Mutating a nanobody against BetI

The target is the archaeal HTH-type transcriptional regulator BetI: MPKVLPEYKEEAKKRIIAAGVEVMSEKGYSQTTMEDIAANLGVSKGALYLYFKSKEDLIVESAKNMQSHLSQLRRMQVDASPERSPLDVWIEIMDNFLPFDPKINALYFELVAITERNPEINKISAKNLGEEIEMIEHEIASQQQKGQICTDADPRTIAVAMISIFNGLRLMNVLGVDRNEIRKRWIEMGQIMLGIKD

The starting nanobody, numbered sequentially rather than by an antibody scheme, is: DVQLVESGGGLVQPGGSLRLSCAASGFKSSTNLVGWFRQAPGKEREFIGTILDRFYGSWYAVSEKGRFTISRDNSKNTLYLQMNSLRPEDTAVYYCARVSSEDKKNLKLYWGQGTLVTVSS

Co-folded model of the target and the binder:
Amino acid sequence: MPKVLPEYKEEAKKRIIAAGVEVMSEKGYSQTTMEDIAANLGVSKGALYLYFKSKEDLIVESAKNMQSHLSQLRRMQVDASPERSPLDVWIEIMDNFLPFDPKINALYFELVAITERNPEINKISAKNLGEEIEMIEHEIASQQQKGQICTDADPRTIAVAMISIFNGLRLMNVLGVDRNEIRKRWIEMGQIMLGIKD
Amino acid sequence: DVQLVESGGGLVQPGGSLRLSCAASGFKSSTNLVGWFRQAPGKEREFIGTILDRFYGSWYAVSEKGRFTISRDNSKNTLYLQMNSLRPEDTAVYYCARVSSEDKKNLKLYWGQGTLVTVSS
Repeated sequence: MPKVLPEYKEEAKKRIIAAGVEVMSEKGYSQTTMEDIAANLGVSKGALYLYFKSKEDLIVESAKNMQSHLSQLRRMQVDASPERSPLDVWIEIMDNFLPFDPKINALYFELVAITERNPEINKISAKNLGEEIEMIEHEIASQQQKGQICTDADPRTIAVAMISIFNGLRLMNVLGVDRNEIRKRWIEMGQIMLGIKD
Repeated sequence: DVQLVESGGGLVQPGGSLRLSCAASGFKSSTNLVGWFRQAPGKEREFIGTILDRFYGSWYAVSEKGRFTISRDNSKNTLYLQMNSLRPEDTAVYYCARVSSEDKKNLKLYWGQGTLVTVSS
């Protein structure tokens, strides 16, 4: 007998997305069907279609939620710790946002690869990237103005580099590089980029 | 008319435990993050953490891992902060706050009234 999804629509969407990511991380995006996701949840396929028309629709909604959550977290950090070390913030980003799970990181790269063939996913992904760059750029410029970091490099260049380094380290996790090595290099790169020593 | 109401504060001895509650009303909290914060006397407000699902990861303040646990009851629209092994340094007013979702570039925090935790012999 199939289980019933949560009464609240947004909670049901979150459970469906979580199940979708779990199945896709095991089987790969291309091999995953809506039936597989329904089976993982123990619900009917019909129940799933009340919320998402396809696995592509599910991924688009997931990307919107991810960008929203990242922006909200950055805002909480800024308001709560205006005197907090820029390096501490840099370290917390790695410790909280890089999954040390090669299957999840491999799925990330698989989804990036399909954006070229999927205009709706491409559109939201490009928007999320642009907003992320702008938020980091703004924060770096503020830290430079306050004298909190010792670099006069273009804040946009630093923002792009941070995102690039983060995703390069994600690739290293997929290829079996040790968690401690990845974390060490992230911290050292932050020290270099922000002009912070010791 | 969005409101966040913290409760569960009080006086506790060092080494003790306390569970704080943050009840949300006037909005559905499933899409807007709610986080725990604290402000000790004479100090800046400090972010403690929030709770996310598996795909988005989890967020905790670096200094509070291991002693504090955040949990959520969606049926009651309530966020909890379980604090264990309390120390006098944990004495503070504890707040929850939500982020507005109106404009992603101009996010603002909306604060509860706070609940006082005093850790003292």

All structures and binding outcomes here are predicted, not measured.

In the starting binder, our first reference, CDR1 residues Asn32 and Gly35 graze target Gln72 and Met76, respectively. Does mutating both asparagine 32 and glycine 35 to tyrosine damage binding? It does; predicted binding suffers greatly. No reliable complex emerges, perhaps because there is too little room for two large rings.

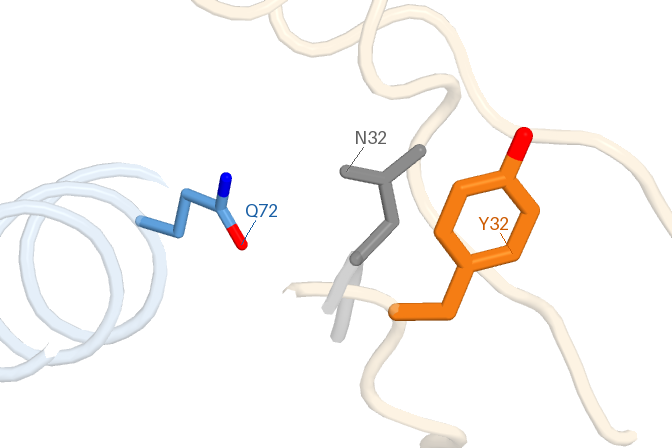
Asparagine 32 to tyrosine near target Gln72, with the old side chain gray, the new one orange and the target blue. The close-ups each come from a single predicted structure, whose polar contacts are dashed; the text follows the consensus of the predictions, so the two can differ.

Binder Leu33 in CDR1 rests against target His69, Gln72 and Leu73, with a backbone hydrogen bond to Gln72, while Val99 in CDR3 meets target Gln72 and Met76. If we change leucine 33 to histidine and valine 99 to serine, should the binder improve? No, expect a steep decline. The mutant has no convincing placement, which suggests that at least one position needs a nonpolar side chain.

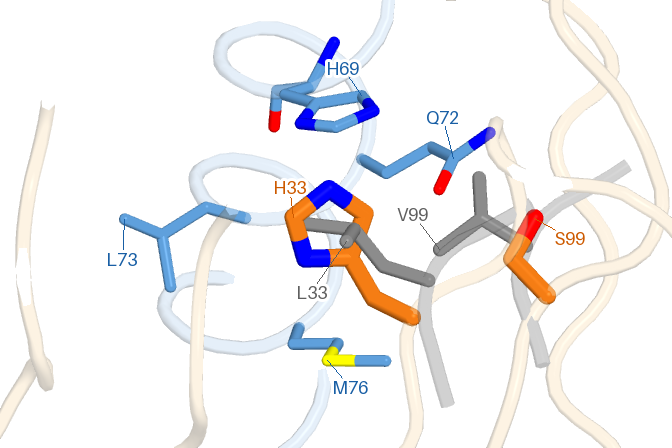
Leucine 33 to histidine and valine 99 to serine, with target His69, Gln72, Leu73 and Met76.

Ser30 in CDR1 lightly contacts target Glu10 and Lys14, and Ser58 in CDR2 brushes target Asn96. Changing serine 30 to glycine and serine 58 to alanine would impair recognition: true? Not true; predicted recognition stays steady, and the reference stands. Gly30 makes a backbone hydrogen bond to target Lys14 and Ala58 remains peripheral, so neither hydroxyl seems essential.

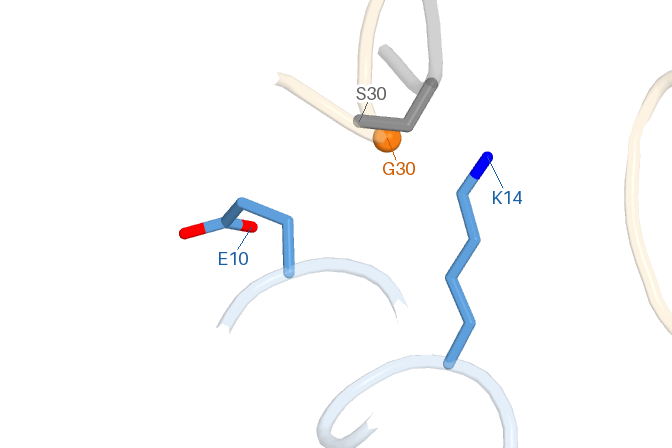
Serine 30 to glycine beside target Glu10 and Lys14.

Trp59 in CDR2 spreads across target Leu73, Gln77, Glu92, Asn96 and Phe97. Is tryptophan 59 to histidine, together with the peripheral serine 30 to histidine, expected to increase affinity? No; little change is expected, and neither mutation is kept. His59 packs against only target Asn96, while His30 stays marginal. Binder Asn32 gains packing and a hydrogen bond with target Gln72, which may offset the smaller ring.

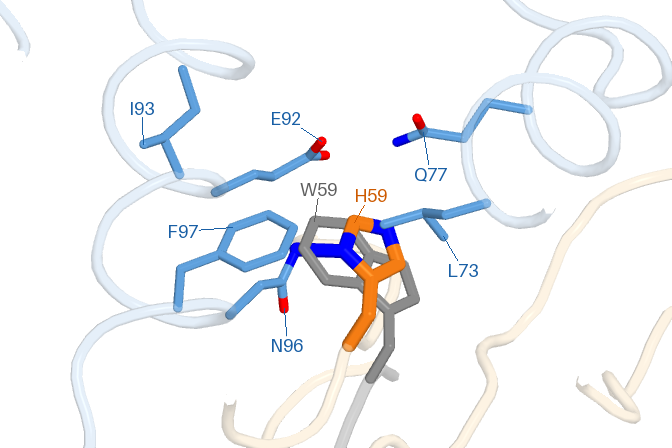
Tryptophan 59 to histidine among target Leu73, Glu92, Asn96 and Phe97.

In CDR2, Tyr56 lies against target Met66, and Ser58 just reaches target Asn96. Could you check whether tyrosine 56 to phenylalanine with serine 58 to proline gives the target a stronger partner? Yes, a stronger partner is predicted, and it becomes the reference. Phe56 contacts target Met66 and Leu98, Pro58 stays peripheral, and binder Leu52 gains a backbone hydrogen bond to target His69. Losing the hydroxyl may suit this greasy patch, and proline may stiffen the loop, but their contributions cannot be separated.

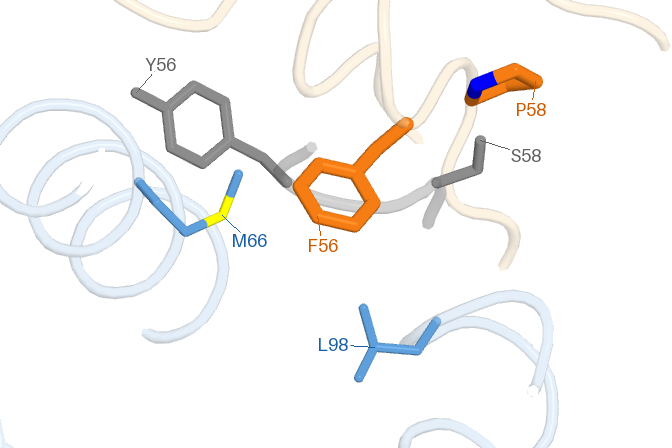
Tyrosine 56 to phenylalanine and serine 58 to proline near target Met66 and Leu98, with the old binder overlaid on the new pose.

Binder Gly35 makes only faint contact with target Met76. Does glycine 35 to asparagine leave binding unchanged? No, predicted binding drops sharply. This mutation alone leaves the binder without a dependable pose, suggesting that the site cannot accommodate a larger, polar residue.

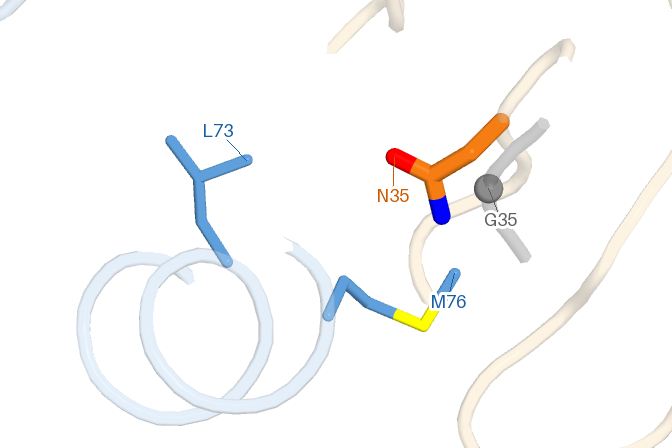
Glycine 35 to asparagine beside target Leu73 and Met76.

Binder Leu33 now packs against target His69 and Gln72, keeping its backbone bond, with Gly35 still near target Met76. Do leucine 33 to glutamine and glycine 35 to valine damage binding? They do; modelled binding suffers severely. No trustworthy arrangement appears. Valine may crowd the interface, glutamine may replace leucine's nonpolar surface poorly, or both.

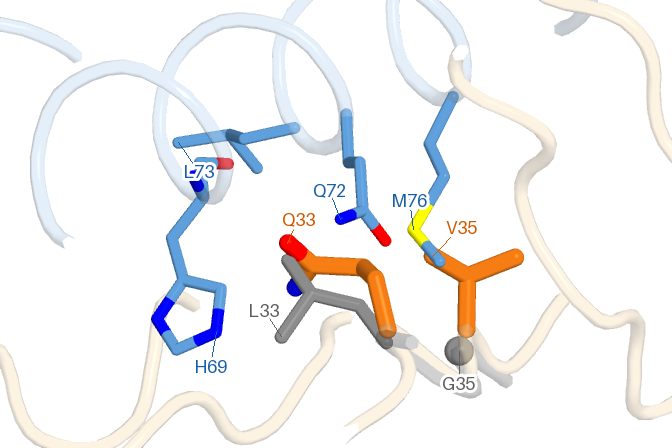
Leucine 33 to glutamine and glycine 35 to valine, overlaid on the earlier pose with target His69, Gln72, Leu73 and Met76.

Leu52 in CDR2 touches target Leu73 and has its backbone bond to target His69. If we introduce leucine 52 to aspartate, along with glycine 35 to alanine beside target Met76, should the binder improve? No, expect a large decline. Ala35 packs against target Met76 and Asp52 hydrogen-bonds to target His69, while binder residues 54 to 56 add contacts. However, binder Phe47 loses target Leu73 and Met76, and binder Leu33 loses target His69. The added methyl or charge probably disturbs packing that matters more than these gains.

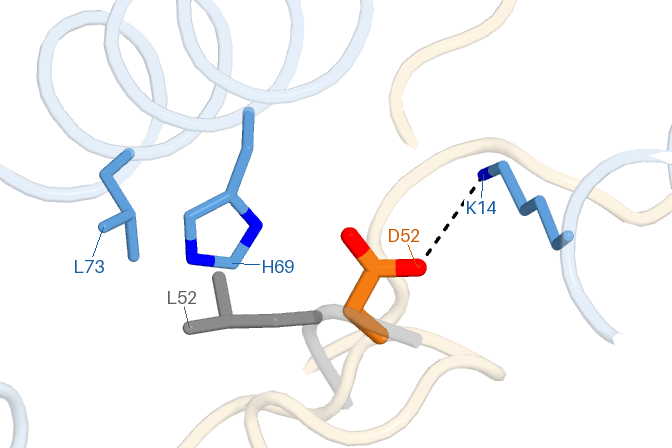
Leucine 52 to aspartate with target Lys14, His69 and Leu73.

In CDR2, Arg54 skims target Lys14 and Ala18, and Phe55 sits against target Val21 and Ile104. Arginine 54 to lysine with phenylalanine 55 to tyrosine would impair recognition: true? Not true; computed recognition holds steady, and the reference stays. Lys54 grazes target Ala18, and Tyr55 keeps target Val21 but loses Ile104. Preserving the charge and the ring may be enough.

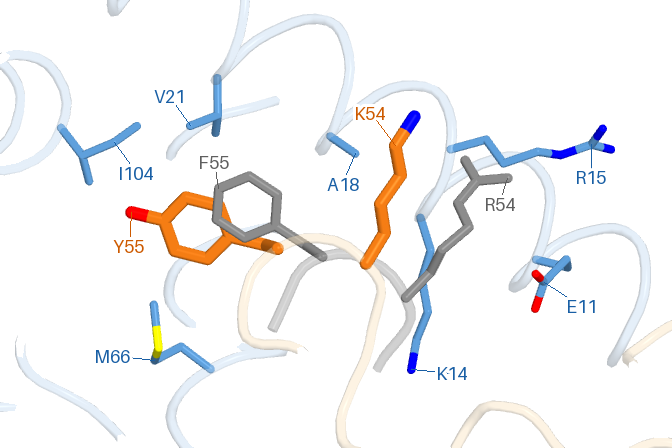
Arginine 54 to lysine and phenylalanine 55 to tyrosine near target Lys14, Ala18, Val21 and Ile104.

Asp53 in CDR2 scarcely reaches target Met66 and His69, while binder Leu33 leans on target His69 and Gln72. Are leucine 33 to histidine and aspartate 53 to serine expected to increase affinity? No; a decrease is expected. His33 keeps leucine's contacts and adds a hydrogen bond to target His69, Ser53 stays marginal, and binder Val62 loses its packing with target Glu92. These contacts do not clearly explain the decline.

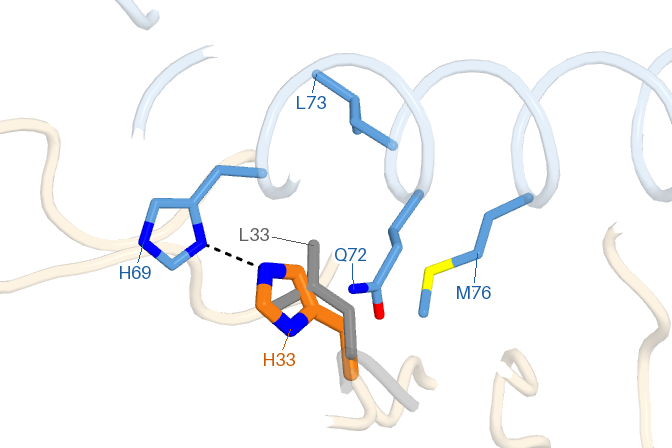
Leucine 33 to histidine among target His69, Gln72, Leu73 and Met76.

In this reference, binder Ser30 has a backbone hydrogen bond to target Lys14, and Gly35 borders target Met76. Would serine 30 to isoleucine with glycine 35 to aspartate give the target a stronger partner? No, a much weaker one is predicted. No credible complex forms. Aspartate is the likelier cause, since the similarly sized asparagine is so damaging there by itself.

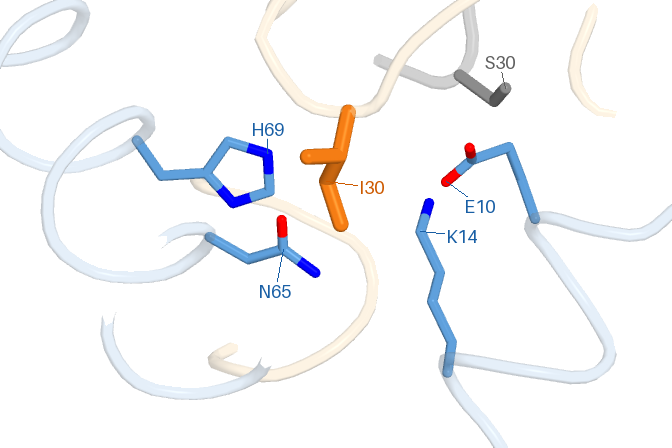
Serine 30 to isoleucine, overlaid on the earlier pose with target Glu10, Lys14, Asn65 and His69.

Thr31 in CDR1 brushes target Glu10, His69 and Gln72, and binder Leu52 engages target His69 and Leu73. Do threonine 31 to valine and leucine 52 to phenylalanine leave binding unchanged? Yes, predicted binding is about the same, so neither is kept. Val31 gains a backbone hydrogen bond to target Gln72, as does framework Glu46 to target Ala80. Phe52 packs against target His69 and Leu73 without the earlier backbone bond, so gains and losses may cancel.

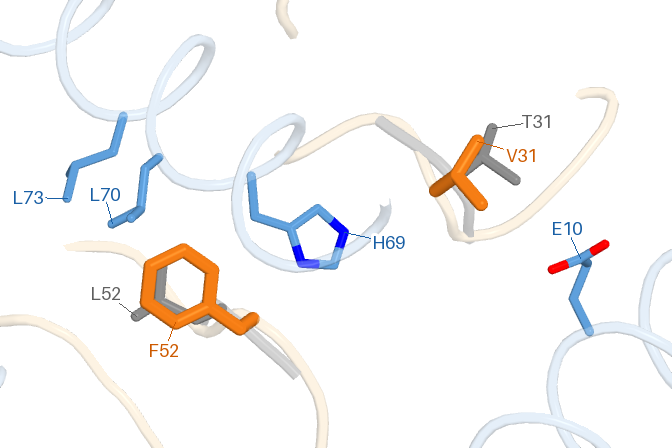
Threonine 31 to valine and leucine 52 to phenylalanine with target Glu10, His69, Leu70 and Leu73.

Val99 in CDR3 nestles against target Gln72 and Met76. Does valine 99 to asparagine damage binding? It does; predicted binding suffers badly. The binder finds no secure placement. An amide probably substitutes poorly for valine's compact hydrocarbon, consistent with the earlier mutant carrying serine here.

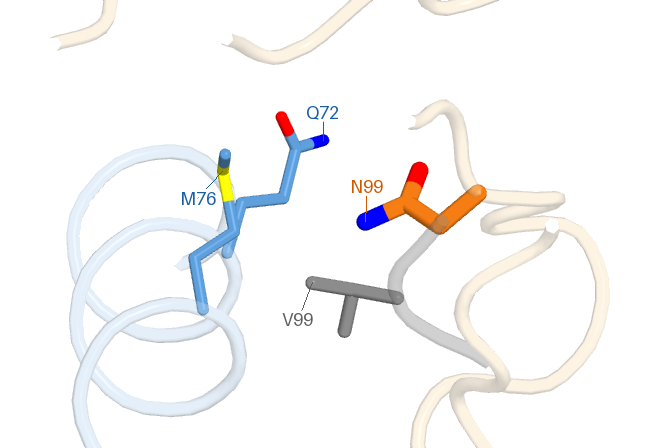
Valine 99 to asparagine beside target Gln72 and Met76.

Leu107 in CDR3 contacts target Ser71, Gln72 and Arg75, with a backbone hydrogen bond to Arg75, while binder Thr31 only skims target Glu10, His69 and Gln72. If we introduce threonine 31 to asparagine and leucine 107 to serine, should the binder improve? Yes, improvement is expected, and both join the reference. Asn31 makes a backbone hydrogen bond to target Gln72. Ser107 keeps the bond to target Arg75 but sheds leucine's packing, and binder Thr50 loses its packing with target Met76. Polar residues may suit these polar neighbors, though the contacts leave the gain unexplained: Val31 also bonds to target Gln72 in a mutant that ranks no higher.

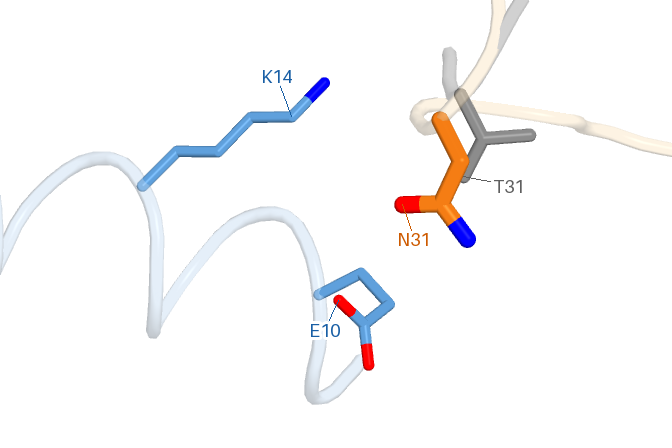
Threonine 31 to asparagine with target Glu10 and Lys14.

Binder Trp59 now covers target Leu73, Glu92, Ile93, Asn96 and Phe97 and hydrogen-bonds to Glu92, while Leu109 in CDR3 meets target Asp79. Tryptophan 59 to lysine with leucine 109 to histidine would impair recognition: true? True, predicted recognition is greatly impaired. No reliable pose remains. Since histidine is tolerated at 59 in an earlier mutant, that site may need a ring or reject a charge, though His109 could also be responsible.

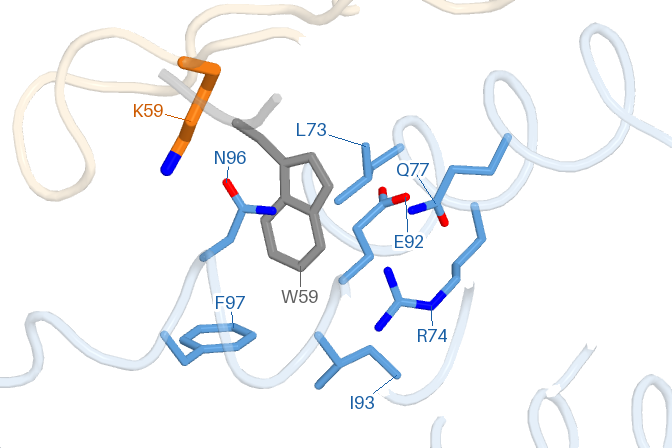
Tryptophan 59 to lysine, overlaid on the earlier pose with target Leu73, Glu92, Ile93, Asn96 and Phe97.

Phe55 in CDR2 rests on target Val21 and Ile104. Is phenylalanine 55 to isoleucine expected to increase affinity? Yes, an increase is expected, and this mutant becomes the reference. Ile55 packs against target Ala18 and Val21. Binder Arg54 gains a salt bridge with target Glu11 and packing with Lys14, and binder Leu52 settles against target His69. The smaller, branched side chain plausibly lets the loop sit closer to the target helix.

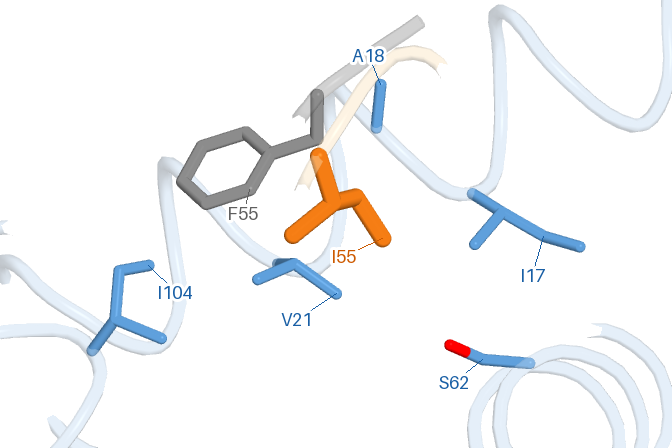
Phenylalanine 55 to isoleucine among target Ile17, Ala18, Val21 and Ile104.

This reference is the best design overall, predicted to bind far better than the start. It carries Asn31, Ile55, Phe56, Pro58 and Ser107: DVQLVESGGGLVQPGGSLRLSCAASGFKSSNNLVGWFRQAPGKEREFIGTILDRIFGPWYAVSEKGRFTISRDNSKNTLYLQMNSLRPEDTAVYYCARVSSEDKKNSKLYWGQGTLVTVSS

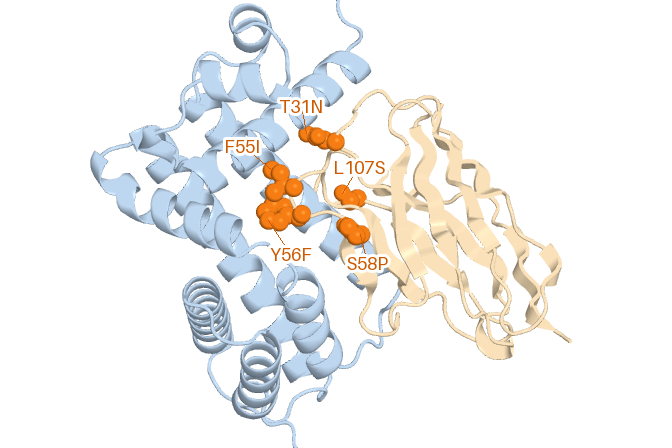
The whole complex, with the target pale blue, the binder pale orange and side chains that differ from the start as orange spheres.

The predictions favor a largely nonpolar face against the target helix running through His69, Gln72, Leu73 and Met76 to Ala80, supplied by binder Leu33, Phe37, Phe47, Leu52, Val99 and Leu109. Binder Trp59 and Val62 cover the region around target Glu92, and Arg54 pairs with target Glu11. Isoleucine is preferred to phenylalanine at binder position 55, the only gain traced to a single mutation. Phe56 with Pro58, and polar Asn31 with Ser107, are favored as pairs.

Above all, the predictions favor keeping binder Gly35, since every mutant that replaces it fares far worse, and avoiding polar residues at 99. With less certainty, because the mutations come in pairs, they also argue against polar replacements at 33, aspartate at 52, and lysine at 59 with histidine at 109.